Questions and answers on a nanobody for a haloarchaeal cupin protein

Target, a cupin domain-containing protein from Halobacteria: MALTVQPSEVLEAYVPDEGIELRPLVSSDDLMVVRVDIAPSATLQVHEHPHEQAGYVAEGSFTFTGDETRDVEEGDGYYVPPGHRHGVEGGDDHAVAIDAFTPAREGYRERFDHL
Starting binder, a nanobody: QVQLQESGGGLVQAGGSLRLSCAASERDFSKYNMGWFRQGPGKEREFAAAISRDFGNIYYADSVKGRFTISRDNDKNTVYLQMNSLKPDDTAVYYCAAVEREGGDQVLTPEFYDYWGQGTQVTVSS

Modelled complex:
């Protein structure tokens, strides 16, 4: 597999909840990177998945909800273990998170032609 | 139009296990968000578990977390609910449900789902 570059601005978002936009950027079978845009006060329903998730707050701040409540802000990294319940509550400003998943989320690969 | 058929219900003693299955008629099963709901005697239909089509996100009601496991097999067009450590309060008719729409928090809500199975009875004796 060659080096892949996917500009995020040309992608249509998947919107699981109002104000939450997900843009899967790149993927292999074992790894997927997703850009997440979080509007002020938006919420992402508490859920879980078997994939490991690690991320970085590129802009703004938000609060993780679910099994634990934890504020995060620009520059923070975070790790979500398999099966850990988590959701998101947006803060006062727009936030951007970059999430990595392993293994890749197969449903997303079927949904987006560039993956 | 997808058609759904539940199976696997029955009578079980408290502490026991059952596995429910929901077979779908649609060959492109992977495009549906799937949920399990239940309705106990004299109660309203309530959410038990859901699994999204995208990302494979899994949702559980607090009352079943750690005891129930939802899964799907897109090759067999089937969603499963493994129910362990069953309690008398789990006695209910269990319904499988499906929808194509994106939902987020709405996946917990019966009104969000367009397609429903006929239900299968689970009875947990003390």
């Amino acid at each position: 597999m060659a080096l892949t570059v996917q500009p995020s601005e040309v992608l249509e978002a998947y919107v699981p909840d109002e104000g939450i936009e997900l843009r899967p950027l790149v993927s292999s079978d074992d790894l997927m990177v997703v850009r997440v845009d979080i509007a002020p006060s938006a919420t992402l329903q508490v859920h879980e998945h078997p994939h490991e998730q690690a991320g970085y707050v590129a802009e703004g701040s938000f609060t993780f909800t679910g099994d634990e409540t934890r504020d995060v802000e620009e520059g923070d990294g975070y790790y979500v273990p398999p099966g850990h319940r988590h959701g998101v509550e947006g803060g006062d400003d727009h936030a951007v998170a970059i999430d990595a998943f392993t293994p890749a989320r197969e449903g997303y690969r079927e949904r987006f032609d560039h993956l | 139009q997808v058609q759904l058929q539940e199976s696997g219900g029955g009578l079980v003693q408290a502490g026991g296990s059952l596995r429910l299955s929901c077979a779908a008629s649609e060959r492109d099963f992977s495009k549906y968000n799937m949920g399990w709901f239940r309705q106990g005697p004299g109660k309203e239909r309530e959410f038990a578990a859901a699994i999204s089509r995208d990302f494979g996100n899994i949702y559980y009601a607090d009352s079943v977390k750690g005891r129930f496991t939802i899964s799907r097999d897109n090759d067999k067009n089937t969603v499963y609910l493994q129910m362990n450590s069953l309690k008398p309060d789990d006695t209910a008719v269990y319904y499988c449900a499906a929808v194509e729409r994106e939902g987020g928090d709405q996946v917990l809500t019966p009104e969000f789902y367009d397609y429903w199975g006929q239900g299968t009875q689970v009875t947990v004796s003390s």

Q: Where does the binder sit, and how is anything here known?
A: The site is mostly loops on the target: Tyr14 to Asp17, Thr43 to His51, and the stretch around Arg105 to Phe112, with Asp67 and Arg85 at one edge. Three binder regions face it: CDR2, the neighbouring framework and CDR3. At the start, binder Asp54 forms a salt bridge with target Arg111, Phe55 packs against Tyr14 and Tyr108, and Tyr60 lies against Glu48. Every structure and every verdict on binding below is computed; nothing has been measured in a laboratory. Each step is compared with the running best, which is at first the starting binder.

Step 1
Q: How is the predicted favourability of binding affected by serine in place of Asn57 and proline in place of Glu102?
A: It goes down. In the running best, Asn57 in CDR2 packs on target His47 and hydrogen-bonds to Arg105, while Glu102 in CDR3 packs on Tyr14, hydrogen-bonds to it and pairs with Arg111. With both changes, the model finds no reliable placement for either residue. Proline's rigidity may unsettle the loop, though the step cannot separate the two changes. The running best stays as it was.

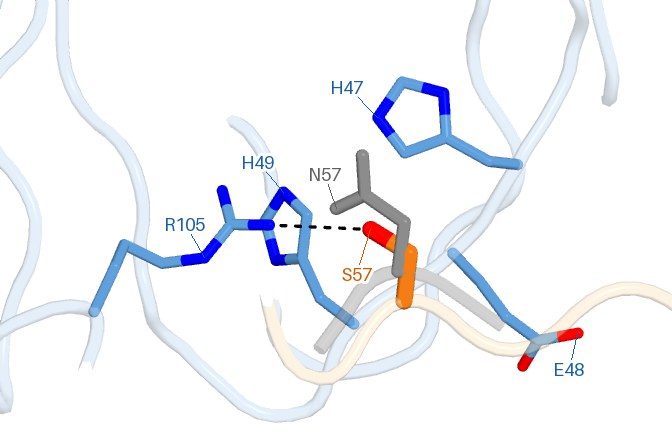
Serine in place of Asn57 (old side chain gray, new one orange, target residues blue), with His47, Glu48, His49 and Arg105 drawn. These views use one predicted model apiece and draw its polar contacts as dashes; the text counts only contacts that most of the models share.

Step 2
Q: Do isoleucine in place of Asn57 and serine in place of Gly104 sacrifice predicted binding strength?
A: Yes, strength is expected to fall. Asn57 again starts with its packing on His47 and its hydrogen bond to Arg105, and Gly104 in CDR3 shares a backbone-to-backbone hydrogen bond with Pro16. Neither new residue is placed with confidence. Isoleucine's side chain cannot hydrogen-bond to Arg105, which may be part of the problem, but the changes come as a pair. Neither is kept.

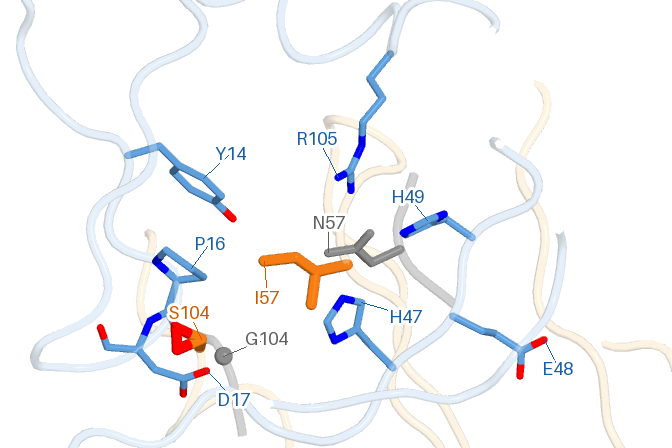
Isoleucine in place of Asn57 and serine in place of Gly104, with Tyr14, Pro16, Asp17, His47, Glu48, His49 and Arg105 drawn.

Step 3
Q: Rate arginine in place of Tyr59 with asparagine in place of Glu102 as positive, negative or null for predicted affinity.
A: Negative, most likely. Tyr59 in CDR2 rests on target Gln45 and His47, and Glu102 makes its contacts with Tyr14 and Arg111. The model cannot settle where the replacements go. Arginine lacks the aromatic ring that tyrosine lays on this patch, a likely but unproven cause. The running best is unchanged.

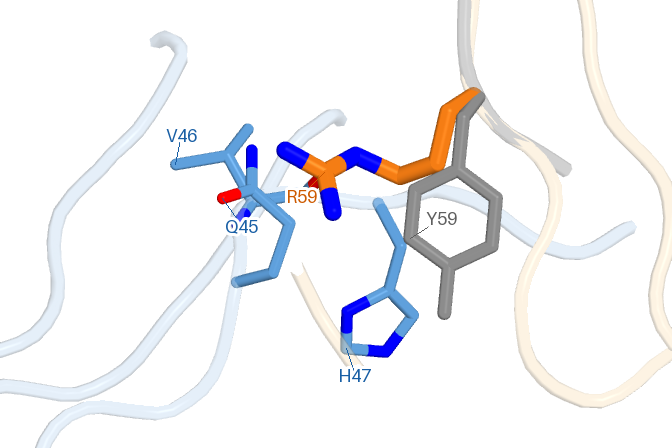
Arginine in place of Tyr59, laid onto the earlier design's pose, with Gln45, Val46 and His47 drawn.

Step 4
Q: What is the likely effect of leucine in place of Ile58 and serine in place of Gly104?
A: Likely a gain in predicted binding. Leu58 in CDR2 keeps what Ile58 has, a backbone-to-backbone hydrogen bond with Glu48 and packing on it. Ser104 keeps the backbone bond with Pro16 and adds hydrogen bonds to Asp17 from both its backbone and its side chain, while neighbouring Asp105 loses its packing on Gln45. The added polar contacts may help, but neither change is tested alone. Leu58 and Ser104 both join the running best.

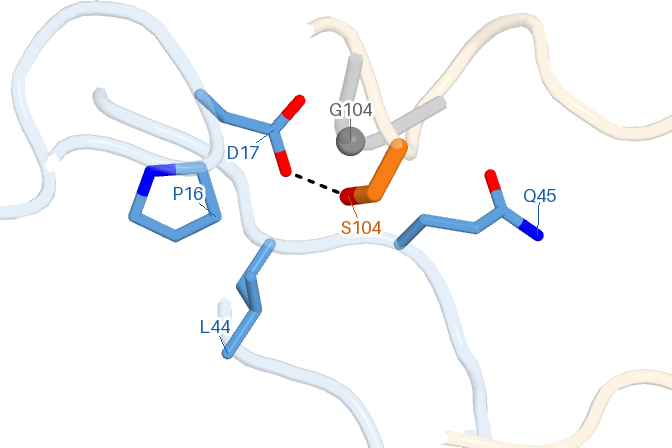
Serine in place of Gly104, with Pro16, Asp17, Leu44 and Gln45 drawn.

Step 5
Q: Do threonine in place of Ser30, serine in place of Asn57 and lysine in place of Asp105 raise predicted binding?
A: They don't; binding is expected to stay about flat. Thr30 in CDR1 only grazes Glu110, where Ser30 has no steady contact. Ser57 retains both the packing on His47 and the hydrogen bond to Arg105. At 105 in CDR3, the backbone bond to Asp17 persists, an aspartate close to another aspartate is gone, and lysine packs on Thr43 and hydrogen-bonds to its side chain and backbone. The contacts do not explain why these additions bring no gain. None of the three is carried forward.

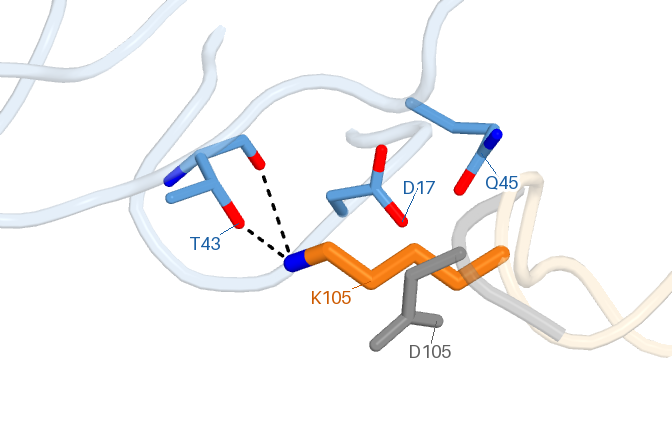
Lysine in place of Asp105, with Asp17, Thr43 and Gln45 drawn.

Step 6
Q: Would ordering asparagine in place of Tyr59 and threonine in place of Ser104 give a better binder than the running best?
A: No, a much worse binder is predicted. Tyr59 now packs on Gln45, Val46 and His47, and Ser104 holds its bonds to Pro16 and Asp17. No dependable position emerges for either replacement. Asparagine is smaller and has no ring to cover that patch, which plausibly hurts, although threonine's share is unknown. Tyr59 and Ser104 remain.

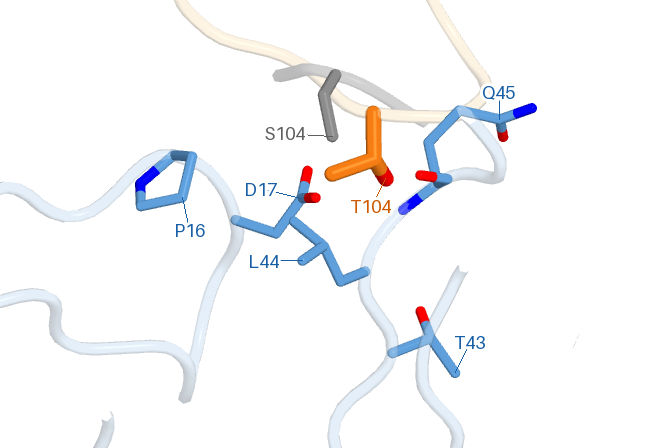
Threonine in place of Ser104, laid onto the earlier design's pose, with Pro16, Asp17, Thr43, Leu44 and Gln45 drawn.

Step 7
Q: How is the predicted favourability of binding affected by glycine in place of Ser104 and lysine in place of Asp105?
A: It goes up. Gly104 gives up the bonds to Asp17 but keeps the backbone one with Pro16. Lys105 keeps its backbone bond to Asp17, adds a salt bridge with that residue, packs on it and on Gln45, and hydrogen-bonds to Thr43. Leu108 gains packing on Gln45, while Tyr59 loses Val46 and framework Lys65 loses a salt bridge with Glu48. Lysine's positive charge suits Asp17 better than aspartate's negative one, a reasonable inference, but the pair shares the credit. Gly104 and Lys105 enter the running best.

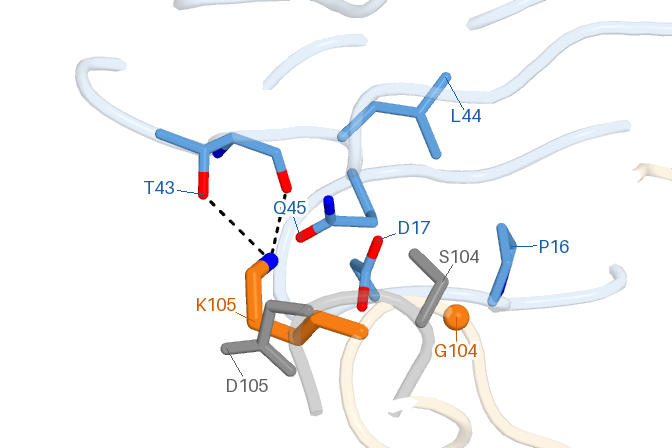
Lysine in place of Asp105 and glycine in place of Ser104, with Pro16, Asp17, Thr43, Leu44 and Gln45 drawn.

Step 8
Q: Do phenylalanine in place of Asp54, histidine in place of Asn57 and tyrosine in place of Gly104 sacrifice predicted binding strength?
A: Yes, a great deal of it. Asp54 in CDR2 holds the salt bridge with Arg111, Asn57 holds His47 and Arg105, and Gly104 holds Pro16. The model commits to no position for any of the three new side chains. Phenylalanine has no charge to offer Arg111, one probable cost among several possible ones. All three are dropped.

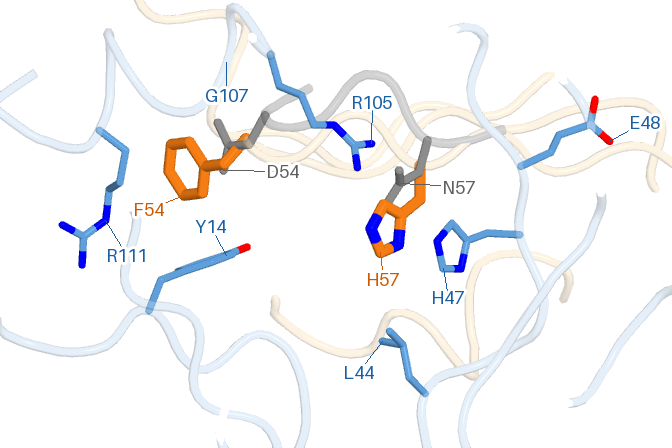
Phenylalanine in place of Asp54 and histidine in place of Asn57, with Tyr14, Leu44, His47, Glu48, Arg105, Gly107 and Arg111 drawn.

Step 9
Q: Rate phenylalanine in place of Gly103, isoleucine in place of Gly104 and glutamine in place of Leu108 as positive, negative or null for predicted affinity.
A: Negative, most likely, and by a wide margin. Phe103 gains packing on Val15, where Gly103 has only a slight touch on Pro16. Ile104 loses the backbone bond with Pro16, Gln108 loses Leu108's packing on Gln45, and Lys105 loses some of its contacts with Thr43 and Gln45. Lys65 regains its salt bridge with Glu48. Bulk in place of two glycines may push the loop out of position. The running best stands.

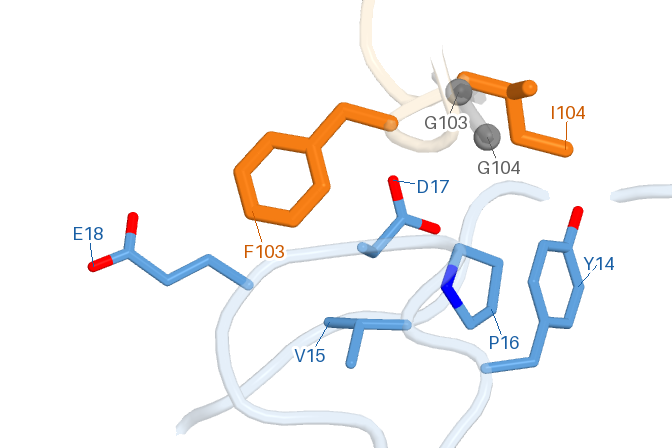
Isoleucine in place of Gly104 and phenylalanine in place of Gly103, with Tyr14, Val15, Pro16, Asp17 and Glu18 drawn.

Step 10
Q: What is the likely effect of lysine in place of Leu58 and serine in place of Tyr59?
A: Likely a large loss in predicted binding. Leu58 packs on Glu48 and bonds to it through the backbone; Tyr59 packs on Gln45 and His47. The replacements have no trustworthy placement. Serine is too small to replace the tyrosine ring, a likely contributor, while lysine's effect cannot be isolated. Leu58 and Tyr59 stay.

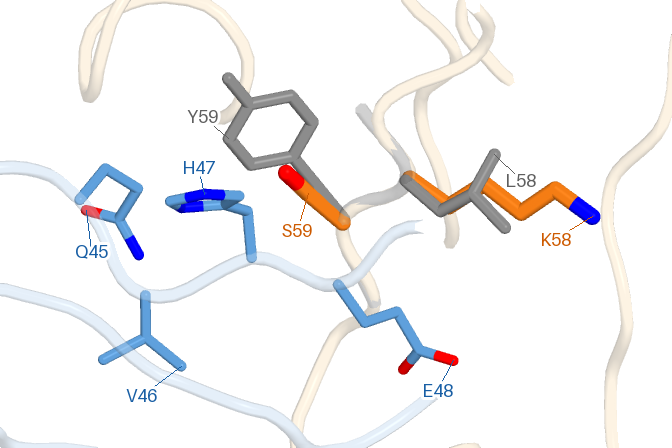
Serine in place of Tyr59 and lysine in place of Leu58, laid onto the earlier design's pose, with Gln45, Val46, His47 and Glu48 drawn.

Step 11
Q: Do lysine in place of Arg53 and arginine in place of Gly56 raise predicted binding?
A: They don't; they are expected to lower it sharply. Arg53 in CDR2 sits near Arg111, like charge beside like, and lysine would keep that positive charge. Gly56 lightly touches a tight group: Glu48, His49, Pro50, Arg105 and Glu106. The model gives neither new residue a firm position. A long arginine probably crowds the space glycine leaves open, though the changes are not separated. Neither is kept.

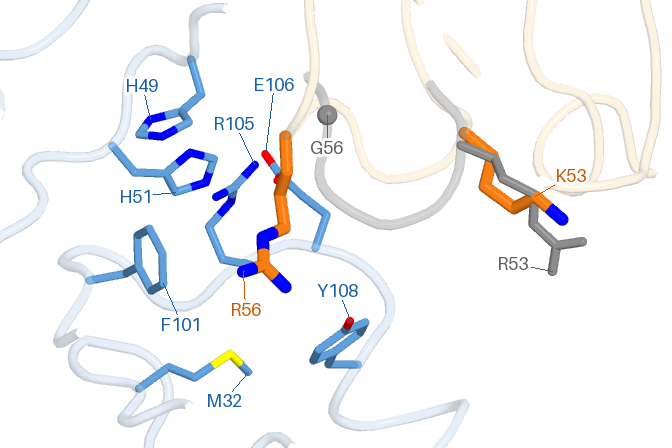
Arginine in place of Gly56 and lysine in place of Arg53, laid onto the earlier design's pose, with Met32, His49, His51, Phe101, Arg105, Glu106 and Tyr108 drawn.

Step 12
Q: Would ordering threonine in place of Asp28, threonine in place of Ser30 and isoleucine in place of Glu102 give a better binder than the running best?
A: Yes, a better binder is predicted. Residue 28 in CDR1 has no steady contact before or after, and Thr30 only brushes Glu110. Ile102 loses Glu102's salt bridge with Arg111 but still packs on Tyr14 and Arg111. An apolar side chain may suit the tyrosine ring, yet the three changes arrive together and none can claim the gain. All three join the running best.

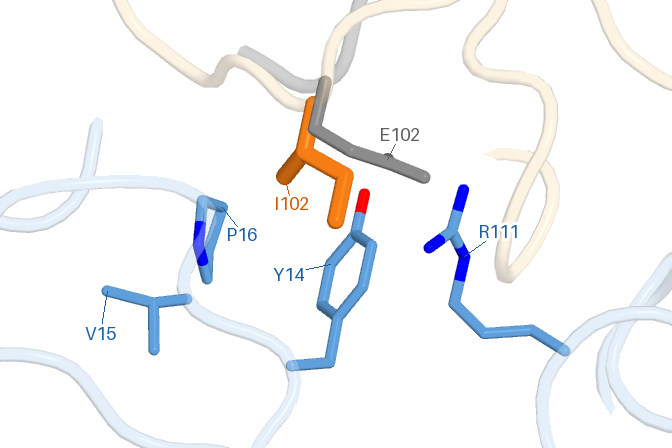
Isoleucine in place of Glu102, with Tyr14, Val15, Pro16 and Arg111 drawn.

Step 13
Q: How is the predicted favourability of binding affected by glutamine in place of Asn57 and aspartate in place of Gly104?
A: It goes down, and far. Asn57 still packs on His47 and bonds to Arg105, and Gly104 still meets Pro16 through the backbone. With the changes, the modelled contacts at both positions become too uncertain to read. Aspartate brings a negative charge near target Asp17, a plausible source of repulsion, but glutamine may also contribute. Asn57 and Gly104 remain.

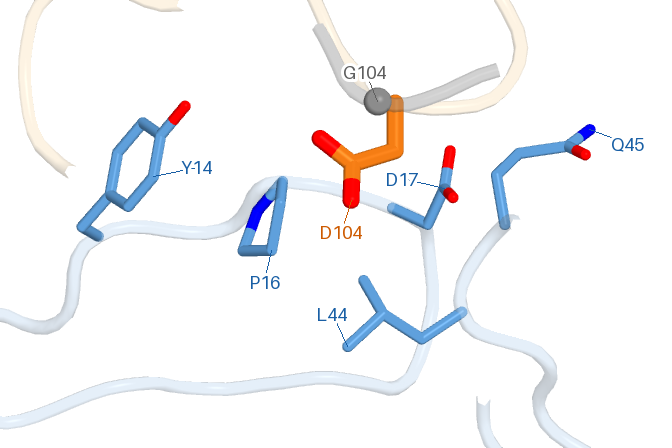
Aspartate in place of Gly104, with Tyr14, Pro16, Asp17, Leu44 and Gln45 drawn.

Step 14
Q: Do leucine in place of Asp54, leucine in place of Tyr59 and tryptophan in place of Gly103 sacrifice predicted binding strength?
A: Yes, heavily. Asp54 packs on Tyr14 and Arg111 and forms a salt bridge with the latter, Tyr59 covers Gln45 and His47, and Gly103 barely reaches Pro16. None of the new residues is located with any assurance. Leucine cannot pair with Arg111's charge, which probably matters, but three changes at once leave the blame shared. The running best is unchanged.

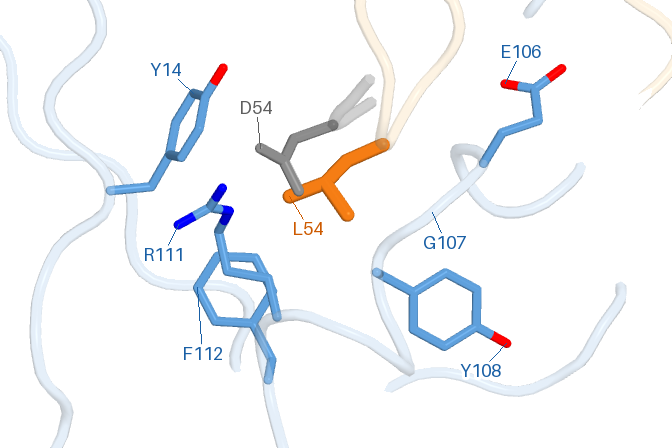
Leucine in place of Asp54, laid onto the earlier design's pose, with Tyr14, Glu106, Gly107, Tyr108, Arg111 and Phe112 drawn.

Step 15
Q: Rate serine in place of Arg53, isoleucine in place of Gly56 and aspartate in place of Leu108 as positive, negative or null for predicted affinity.
A: Negative, most likely, and strongly so. Serine would remove the like charge near Arg111, Gly56 makes only light contact with Glu48, His49 and Arg105, and Leu108 packs on Gln45. The model offers no clear position for any replacement. Isoleucine's bulk where glycine sat is one likely difficulty; the other two changes cannot be ruled out. None is kept.

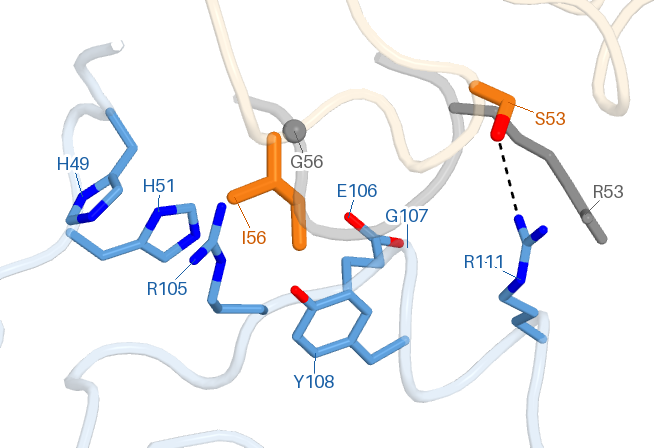
Isoleucine in place of Gly56 and serine in place of Arg53, with His49, His51, Arg105, Glu106, Gly107, Tyr108 and Arg111 drawn.

Q: Which design comes out on top?
A: The one set at step 12. It differs from the start by Thr28, Thr30, Leu58, Ile102 and Lys105, with Gly104 back to its original glycine. It is predicted to bind far better than the start, and its modelled interface is held with moderate confidence.

Final binder: QVQLQESGGGLVQAGGSLRLSCAASERTFTKYNMGWFRQGPGKEREFAAAISRDFGNLYYADSVKGRFTISRDNDKNTVYLQMNSLKPDDTAVYYCAAVERIGGKQVLTPEFYDYWGQGTQVTVSS

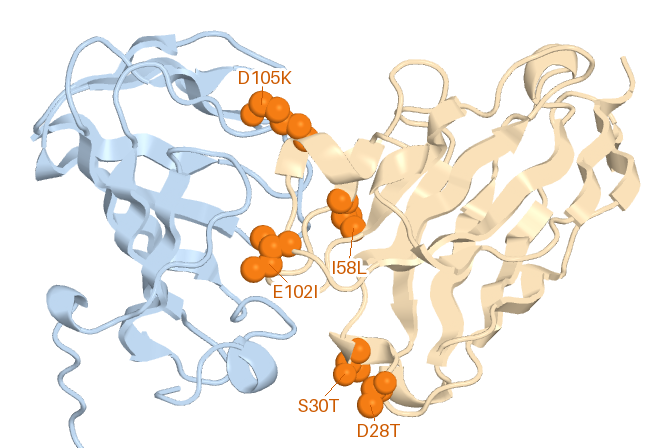
The whole final complex, target pale blue and binder pale orange, with the side chains that differ from the start as orange spheres.

Q: What does this target want from a binder?
A: The predictions favor a CDR2 that keeps an aromatic ring at 59 for Gln45 and His47, since arginine, asparagine, serine and leucine all come with losses, though always beside another change. They favor a negative charge at 54 for Arg111, and at 57 a small polar side chain that reaches Arg105: asparagine serves, and serine keeps its contacts in a step that comes out level. Leucine at 58 sits well against Glu48. Glycine at 56 looks best left alone, as both bulkier replacements arrive with large losses.

In CDR3, a positive charge at 105 suits Asp17 and Thr43, though lysine appears once in a flat step and once in a gain. Position 104 is safest as glycine; serine is tolerated in one pairing, while larger or negative side chains accompany losses. Position 102 accepts isoleucine against Tyr14, so its salt bridge with Arg111 seems dispensable, and an apolar residue at 108 keeps its packing on Gln45. The things to avoid are bulk at the glycines, negative charge near Asp17, and loss of the ring at 59 or the charge at 54. Because most changes were tried in groups, these are leanings to test, not rules.